# Designing a minibinder against molybdopterin synthase

The target is the catalytic subunit of a bacterial molybdopterin synthase.

Target sequence: MIRITDREIDPSAVLEQVGALSDGAQILFLGTVRNHNEGRSVDGLRYEAYPEMAISVLEEIVAEARERFGGPRVAVVHRIGALDIGDVAVAVAVSAPHRGEAFDAARYVMEELKQRLPVWKEERYVGGEREWVAGKEPQP

Starting binder sequence: QNNSRRKRVFVAEKGKIRYAIAIEEKYFEGMKEYFRSLGFKVTEYTPEEAEKYGIYEEVRKQRDDLPY

This is the structural model for those sequences.
């Protein structure tokens, strides 16, 4: 499963998309919204993505991970729009026969996603960066 | 130009929001149109301009700044 969504991510549901009786290892990675960035306090975060390219890039990354690490099962969900502190922005679930392939595939997917996914963020900083939000944050 | 993996550069701006983007040729026109449809002003840069004005560095910093 590969998905870009403007809805809350359910980590358990993402993990349920992987696994097999032949797999002895499962990994779930969660990227969450932090309350700080570059030494400044943050009170929210917005992600934008280019959906057509985002799905295609994620498919490529997952195919690469499967080829490199012995065919692991992989699910990826990335949330877009306005997120609150502590919300899950990205979930990557991996299953494989053994822990080595599972860890390697999960790391590969996240490293490549961070470099290649057409996604951009805008932090909302406490104190200085909120003046444009008088009416509400922009729609996606 | 025939290599879909050759990167093109534009900047999308709306109010205080600024995104610097280097993207494969095959997505360049579509992504510019996507940002325009969201109300962004799109400015295209040549490779020489992008290097001169530090746009490539800005692109890299935006990737590094992703919290995950």

All structures and binding effects described here are predicted by computation, and none has been measured in a laboratory.

## Candidate 1

How does M31L, in the binder's first helix, compare with the starting design?

Result: It scores above the start and becomes the parent, the design that receives further substitutions. Leucine keeps methionine's contacts with target Y50 and W120 and adds M53, suggesting a better fit to this hydrophobic patch. Nearby, binder Y27 gains contact with target S56 and V57, and binder K26 forms a salt bridge with target E60, although binder I23 leaves M53.

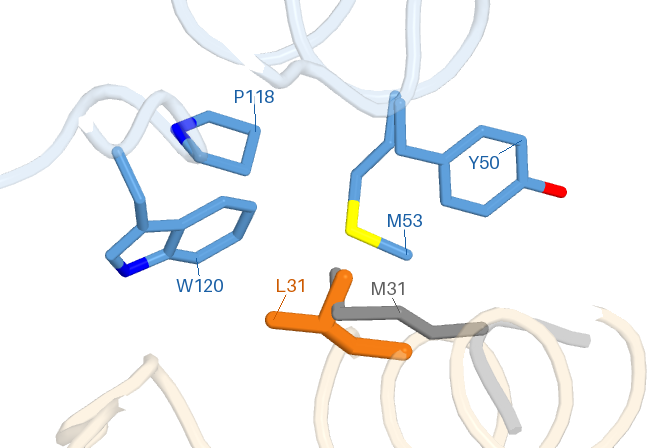
M31L beside target Y50, M53, P118 and W120, with the old side chain gray, the new one orange and target residues blue. In every panel, a dashed line is a polar contact in that particular model; some don't hold up in repeat predictions, and the text doesn't count them.

## Candidate 2

What does L31I do at the same position?

Result: This is a predicted loss, so leucine stays. Isoleucine still meets target Y50 and W120 but not M53. The two side chains are equal in size, so isoleucine's branching closer to the backbone may suit the patch less well.

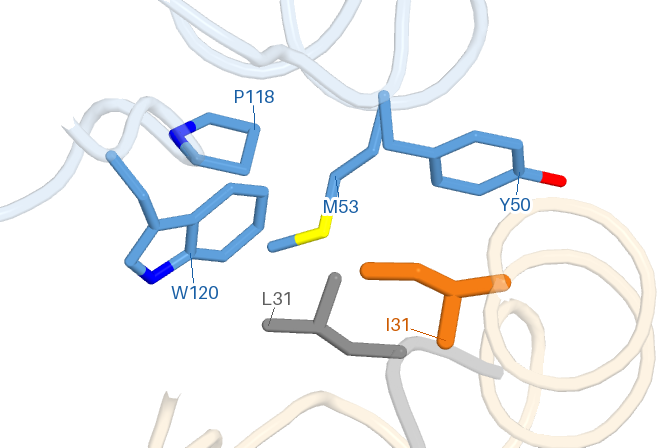
L31I with target Y50, M53, P118 and W120.

## Candidate 3

How does K61Q, in the binder's third helix, fare?

Result: It scores level with the parent and is not kept. Lysine forms a salt bridge with target E38, whereas neutral glutamine has no lasting partner. That charge pair apparently contributes little.

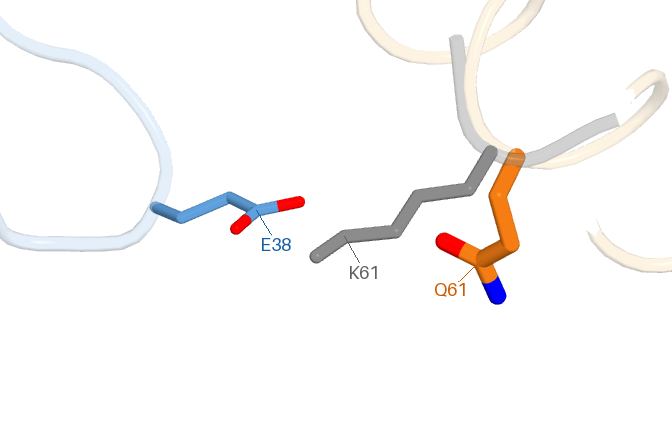
K61Q near target E38.

## Candidate 4

What follows from Y68F at the binder's C-terminus?

Result: The candidate scores below the parent. Tyrosine lies among target Y47, H78, V90, M110, L113 and K114 and hydrogen-bonds to H78. Phenylalanine keeps V90, M110 and L113 but trades the others for target F29 and G31. The hydroxyl probably helps position the ring in this largely hydrophobic pocket.

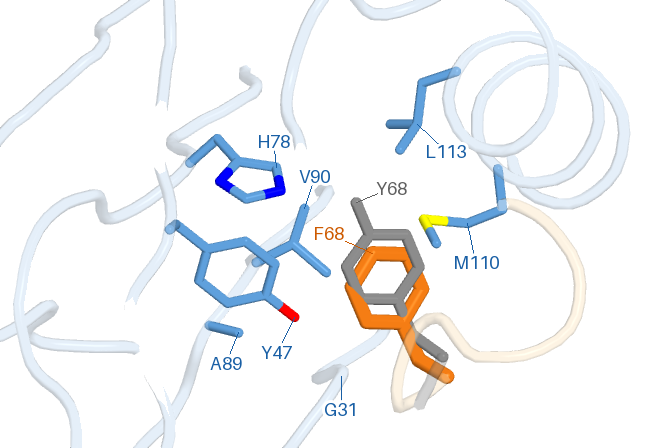
Y68F among target Y47, H78, V90, M110 and L113.

## Candidate 5

What is the effect of G30E in the binder's first helix?

Result: A predicted gain makes this the new parent, G30E/M31L. Glycine only grazes target Y50 and M53, while glutamate rests against both and hydrogen-bonds to Y50. These contacts, perhaps helped by glutamate's greater helix preference, seem to outweigh the loss of the hydrogen bond from binder Y27 to target S56.

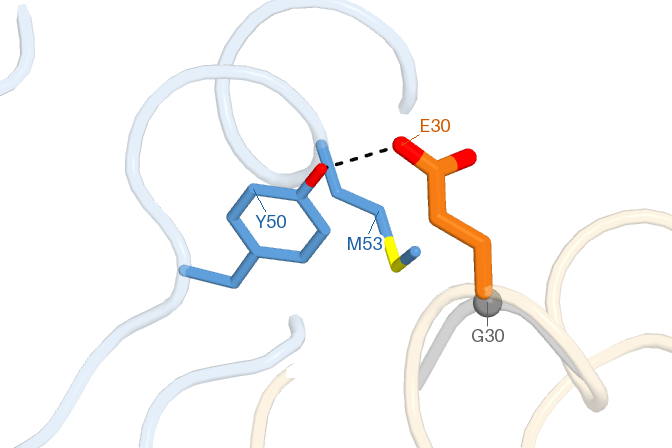
G30E beside target Y50 and M53.

## Candidate 6

How does R63S, in the binder's third helix, compare?

Result: It scores below the parent. Arginine hydrogen-bonds to the backbone of target K114, L117 and V119, but serine merely brushes K114, and the binder shifts. Serine is probably too short to supply those bonds.

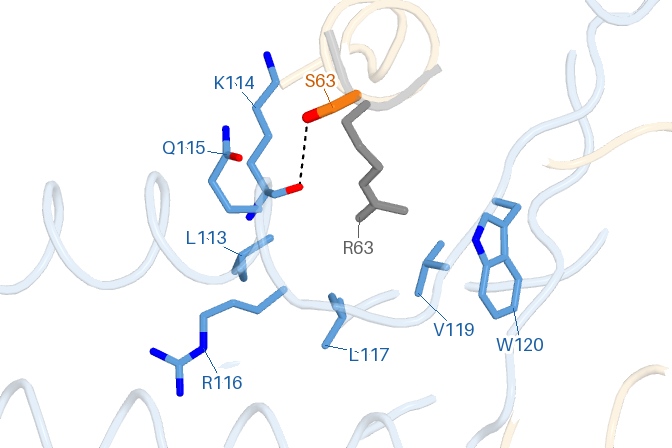
R63S beside the target segment from L113 to W120.

## Candidate 7

What happens with K7M/Y19H, in the binder's first and second strands?

Result: The pair scores above the parent, and both substitutions are carried forward. M7 gives up lysine's hydrogen bond to the backbone of target Q115. H19 keeps tyrosine's contact with target W120 but drops E48.

The binder also repositions: its R5 meets target R116, and its I23 and L31 reach target P118, while its R63 loses the backbone bonds to K114 and L117. The new placement may explain the gain, but neither substitution can be credited alone.

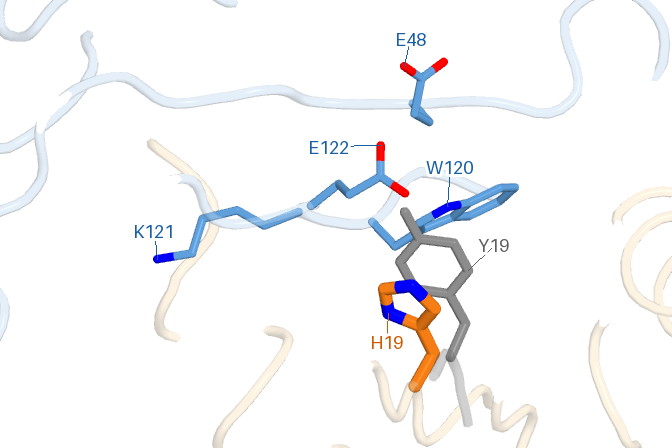
Y19H near target E48, W120, K121 and E122.

## Candidate 8

How does the binder respond to L31W/Y68Q, in its first helix and tail?

Result: The predicted loss is large, and the model finds no reliable placement for the binder. In the parent, L31 sits against target Y50, M53, P118 and W120, while Y68 occupies the pocket at H78. Tryptophan may crowd the former site and glutamine may underfill the latter, but their effects cannot be separated.

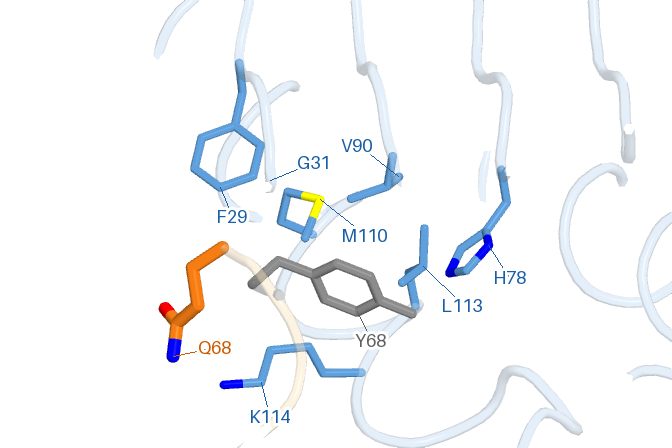
Y68Q with target F29, H78, V90, M110, L113 and K114.

## Candidate 9

Where does L31Y/D65L, in the binder's first and third helices, stand?

Result: It scores far below the parent. Tyrosine touches the same target residues as L31, though binder I23 loses target P118. L65 reaches target E38 and V133 and bonds to K121 through its backbone, but it cannot form aspartate's salt bridge with K121. Binder D64 and L66 also lose their backbone bonds to target R34. The bulkier ring, the missing charge or both could be responsible.

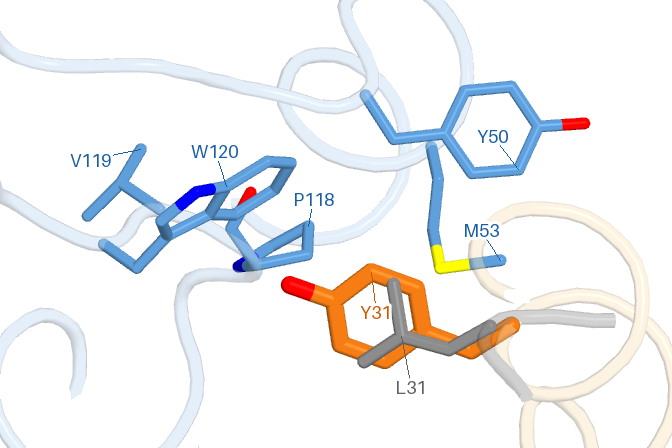
L31Y among target Y50, M53, P118, V119 and W120.

## Candidate 10

What comes of R5A/F35D, near the binder's N-terminus and in its first helix?

Result: The pair brings a large predicted loss. Alanine removes R5's salt bridges with target E64 and E112, along with its closeness to the like-charged R68 and R116. Aspartate scarcely reaches target W120, which F35 lies against, and binder Y34 loses W120 too. Placing a charge beside that hydrophobic ring is plausibly costly, though the R5 substitution may matter as well.

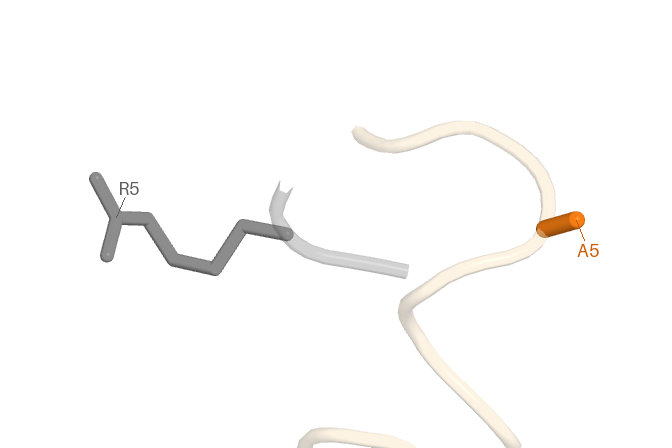
R5A, with the old binder overlaid on the new pose and no target residue near enough to draw.

## Candidate 11

What does K61R do in the binder's third helix?

Result: Predicted binding is essentially unchanged, and lysine stays. In this parent, neither lysine nor arginine holds a persistent target contact. Together with K61Q, this suggests a tolerant position.

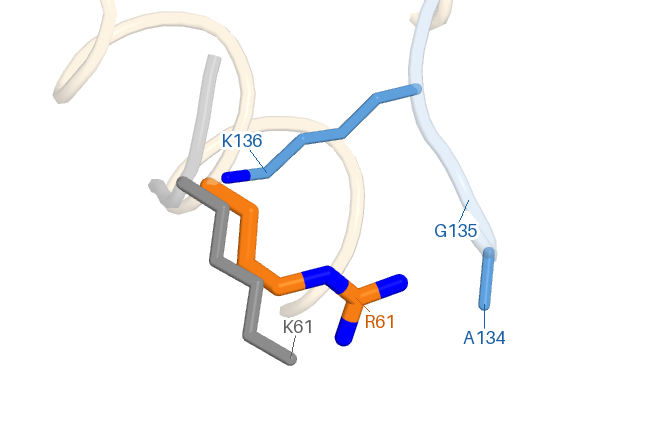
K61R with target A134, G135 and K136.

## Candidate 12

How does K26R, in the binder's first helix, fare?

Result: The score falls below the parent's. Both side chains form a salt bridge with target E60, so the local contacts do not explain the loss. In the tail, binder L66 loses its backbone bond to target R34, while Y68 gains one to target K114.

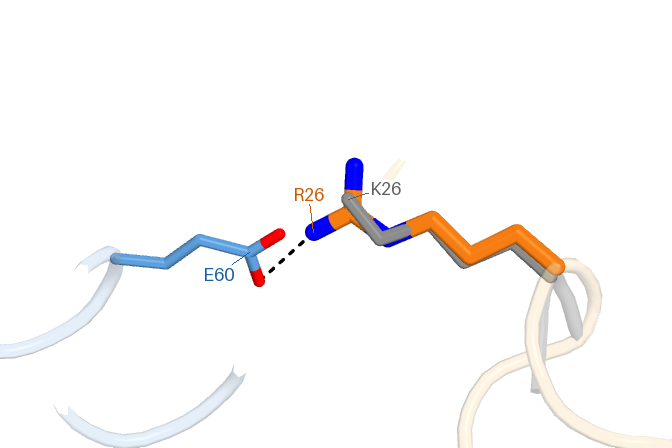
K26R beside target E60.

## Candidate 13

What is the effect of P67D in the binder's tail?

Result: There is no clear predicted gain or loss, and proline is retained. Proline nestles against target T32, V33, Y47 and A89. With aspartate the binder shifts, and the new residue hydrogen-bonds to target Y47 and the R34 backbone and pairs with K121, while lying near the like-charged E123. The polar contacts appear roughly to offset what is given up.

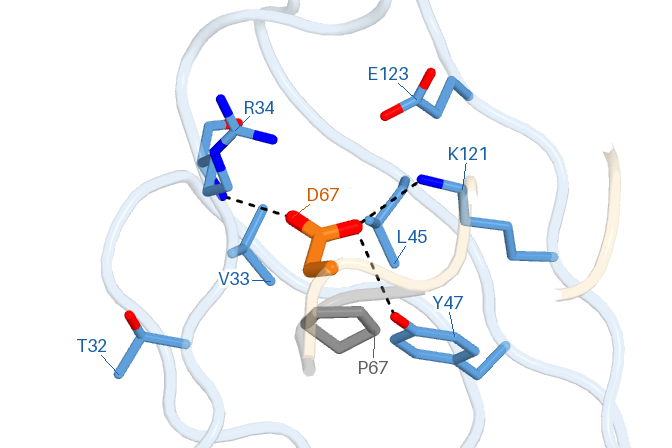
P67D among target T32, V33, R34, Y47, K121 and E123.

## Candidate 14

How does Y27D, in the binder's first helix, compare?

Result: This candidate lands far below the parent. Tyrosine covers target M53 and V57 and hydrogen-bonds to E60, whereas aspartate retains only M53. It probably leaves hydrophobic surface uncovered, and its negative charge is poorly matched to a site bordered by E60.

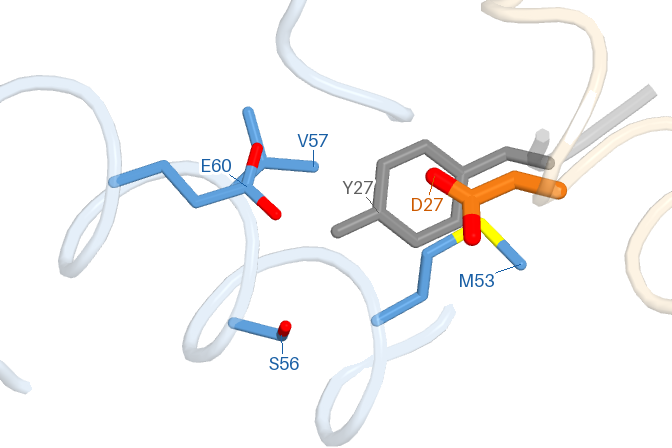
Y27D near target M53, S56, V57 and E60.

## Candidate 15

What follows from K16N in a binder loop?

Result: It scores about the same as the parent and is not adopted. Lysine only skims target E129, and asparagine only skims R130 and E131, consistent with a position at the fringe of the interface.

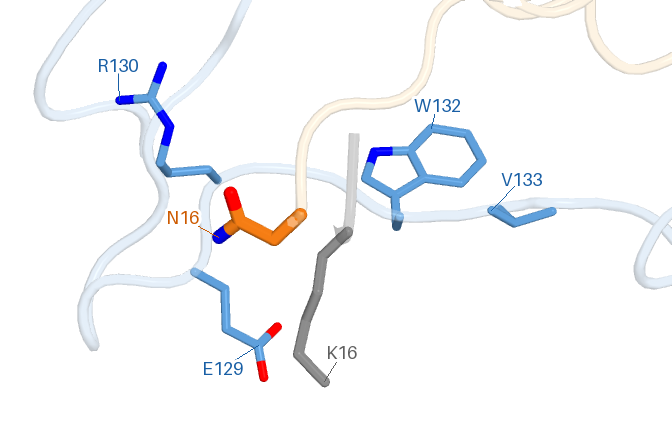
K16N near target E129, R130, W132 and V133.

## Candidate 16

What does R63Y do in the binder's third helix?

Result: The model gives a predicted loss. In this parent, arginine hydrogen-bonds to both the backbone and the side chain of target Q115. Tyrosine leans on K114 and Q115 without those bonds, and the binder shifts. Serine also scored below arginine, so a long, flexible hydrogen-bond donor seems to matter more than bulk.

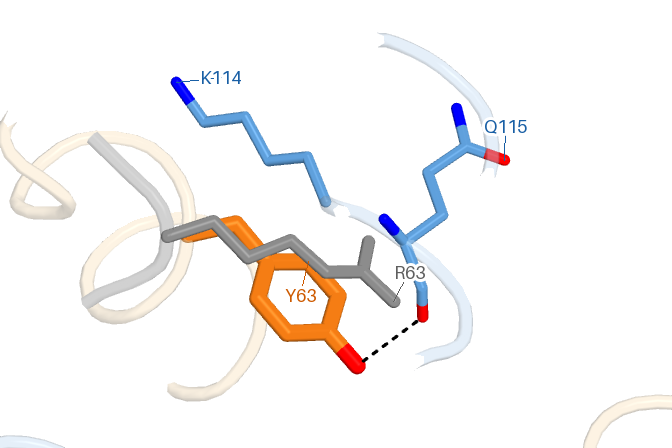
R63Y beside target K114 and Q115.

## Candidate 17

How does E30H, in the binder's first helix, fare?

Result: It scores far below the parent. Like glutamate, histidine contacts target Y50 and M53 and hydrogen-bonds to Y50, so these contacts do not account for the drop. Farther away, binder R63 switches from target Q115 to the backbone of K114, L117 and V119, but any link to the outcome is uncertain.

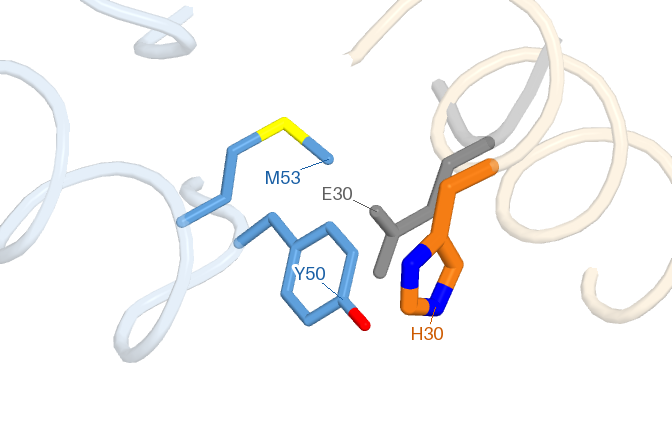
E30H with target Y50 and M53.

## Candidate 18

Where does E30A stand against the parent?

Result: Alanine brings a predicted loss. It makes only glancing contact with target Y50 and M53 and cannot form glutamate's hydrogen bond. The binder shifts, and its tail loses the backbone bonds to target R34. Since alanine favors helices, helix preference alone seems insufficient here; given E30H, so does a bond to Y50 alone.

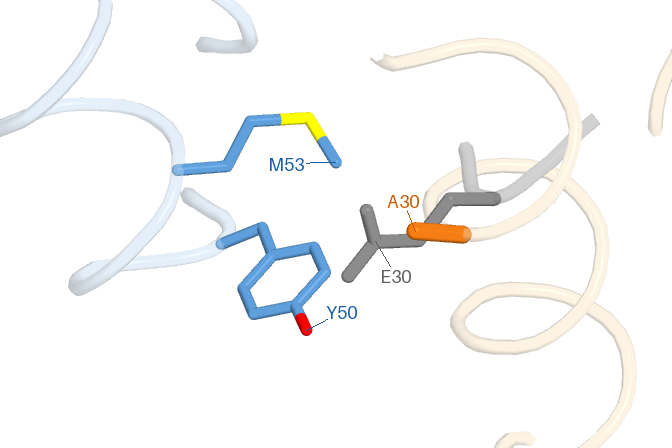
E30A with target Y50 and M53.

## Candidate 19

What happens with Y27R/Y34M, both in the binder's first helix?

Result: The pair scores below the parent. Arginine preserves Y27's contacts with target M53 and V57, hydrogen-bonds to S56 and forms a salt bridge with E60. Methionine preserves Y34's contacts with target Y50 and W120 but lacks its hydrogen bond to the A49 backbone. That missing bond, or the removal of either aromatic ring, may outweigh the new charge pair.

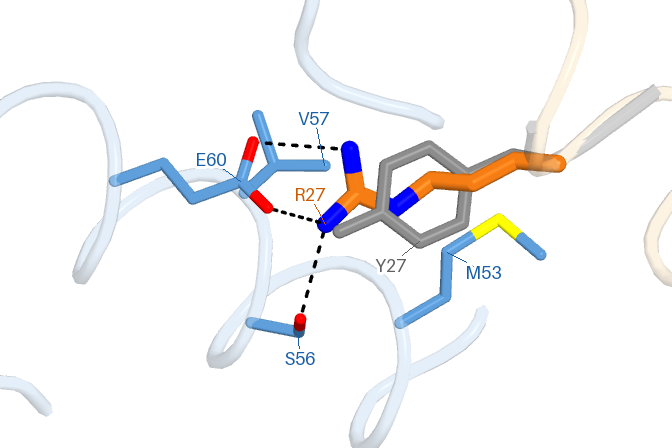
Y27R near target M53, S56, V57 and E60.

## The resulting design

The best design is candidate 7, which carries K7M/Y19H/G30E/M31L. It scores far above the starting binder, and its interface is predicted with confidence.

Final binder sequence: QNNSRRMRVFVAEKGKIRHAIAIEEKYFEELKEYFRSLGFKVTEYTPEEAEKYGIYEEVRKQRDDLPY

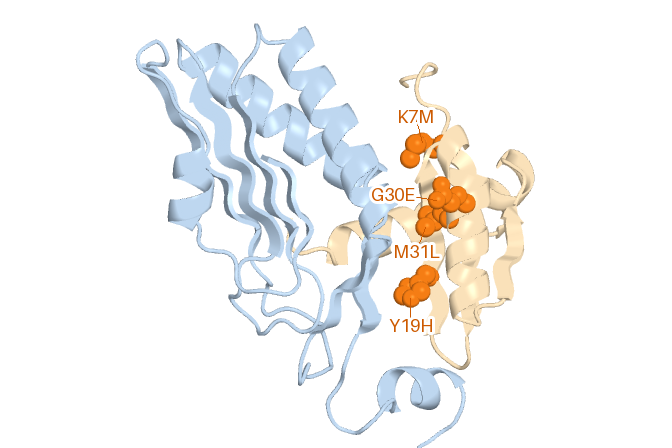
The final complex, with the target pale blue, the binder pale orange and side chains that differ from the start shown as orange spheres.

## What this target wants from a binder

The predictions favor a helix that covers target Y50, M53, P118 and W120. Leucine suits binder position 31 better than methionine or isoleucine, and glutamate suits position 30 better than glycine, alanine or histidine. Y27 spans target M53, V57 and E60, and lysine is preferred to arginine at position 26. Binder Y34 and F35, with H19 and I21, surround target W120, although their individual contributions are not isolated.

At the binder's other end, the predictions favor tyrosine at position 68, combining a ring for the pocket with a hydroxyl for target H78, and arginine at position 63 to bond with the target around Q115. The salt bridges of binder R5 and D65, like the M7/H19 combination, are supported only by paired substitutions. Binder positions 16, 61 and 67 tolerate the replacements tried.

The predictions argue against aspartate at position 27 and against removing the hydrogen bonds at 63 or 68. With less certainty, they also disfavor large aromatics at 31 and a negative charge at 35. Keeping or adding a salt bridge does not by itself ensure a predicted gain.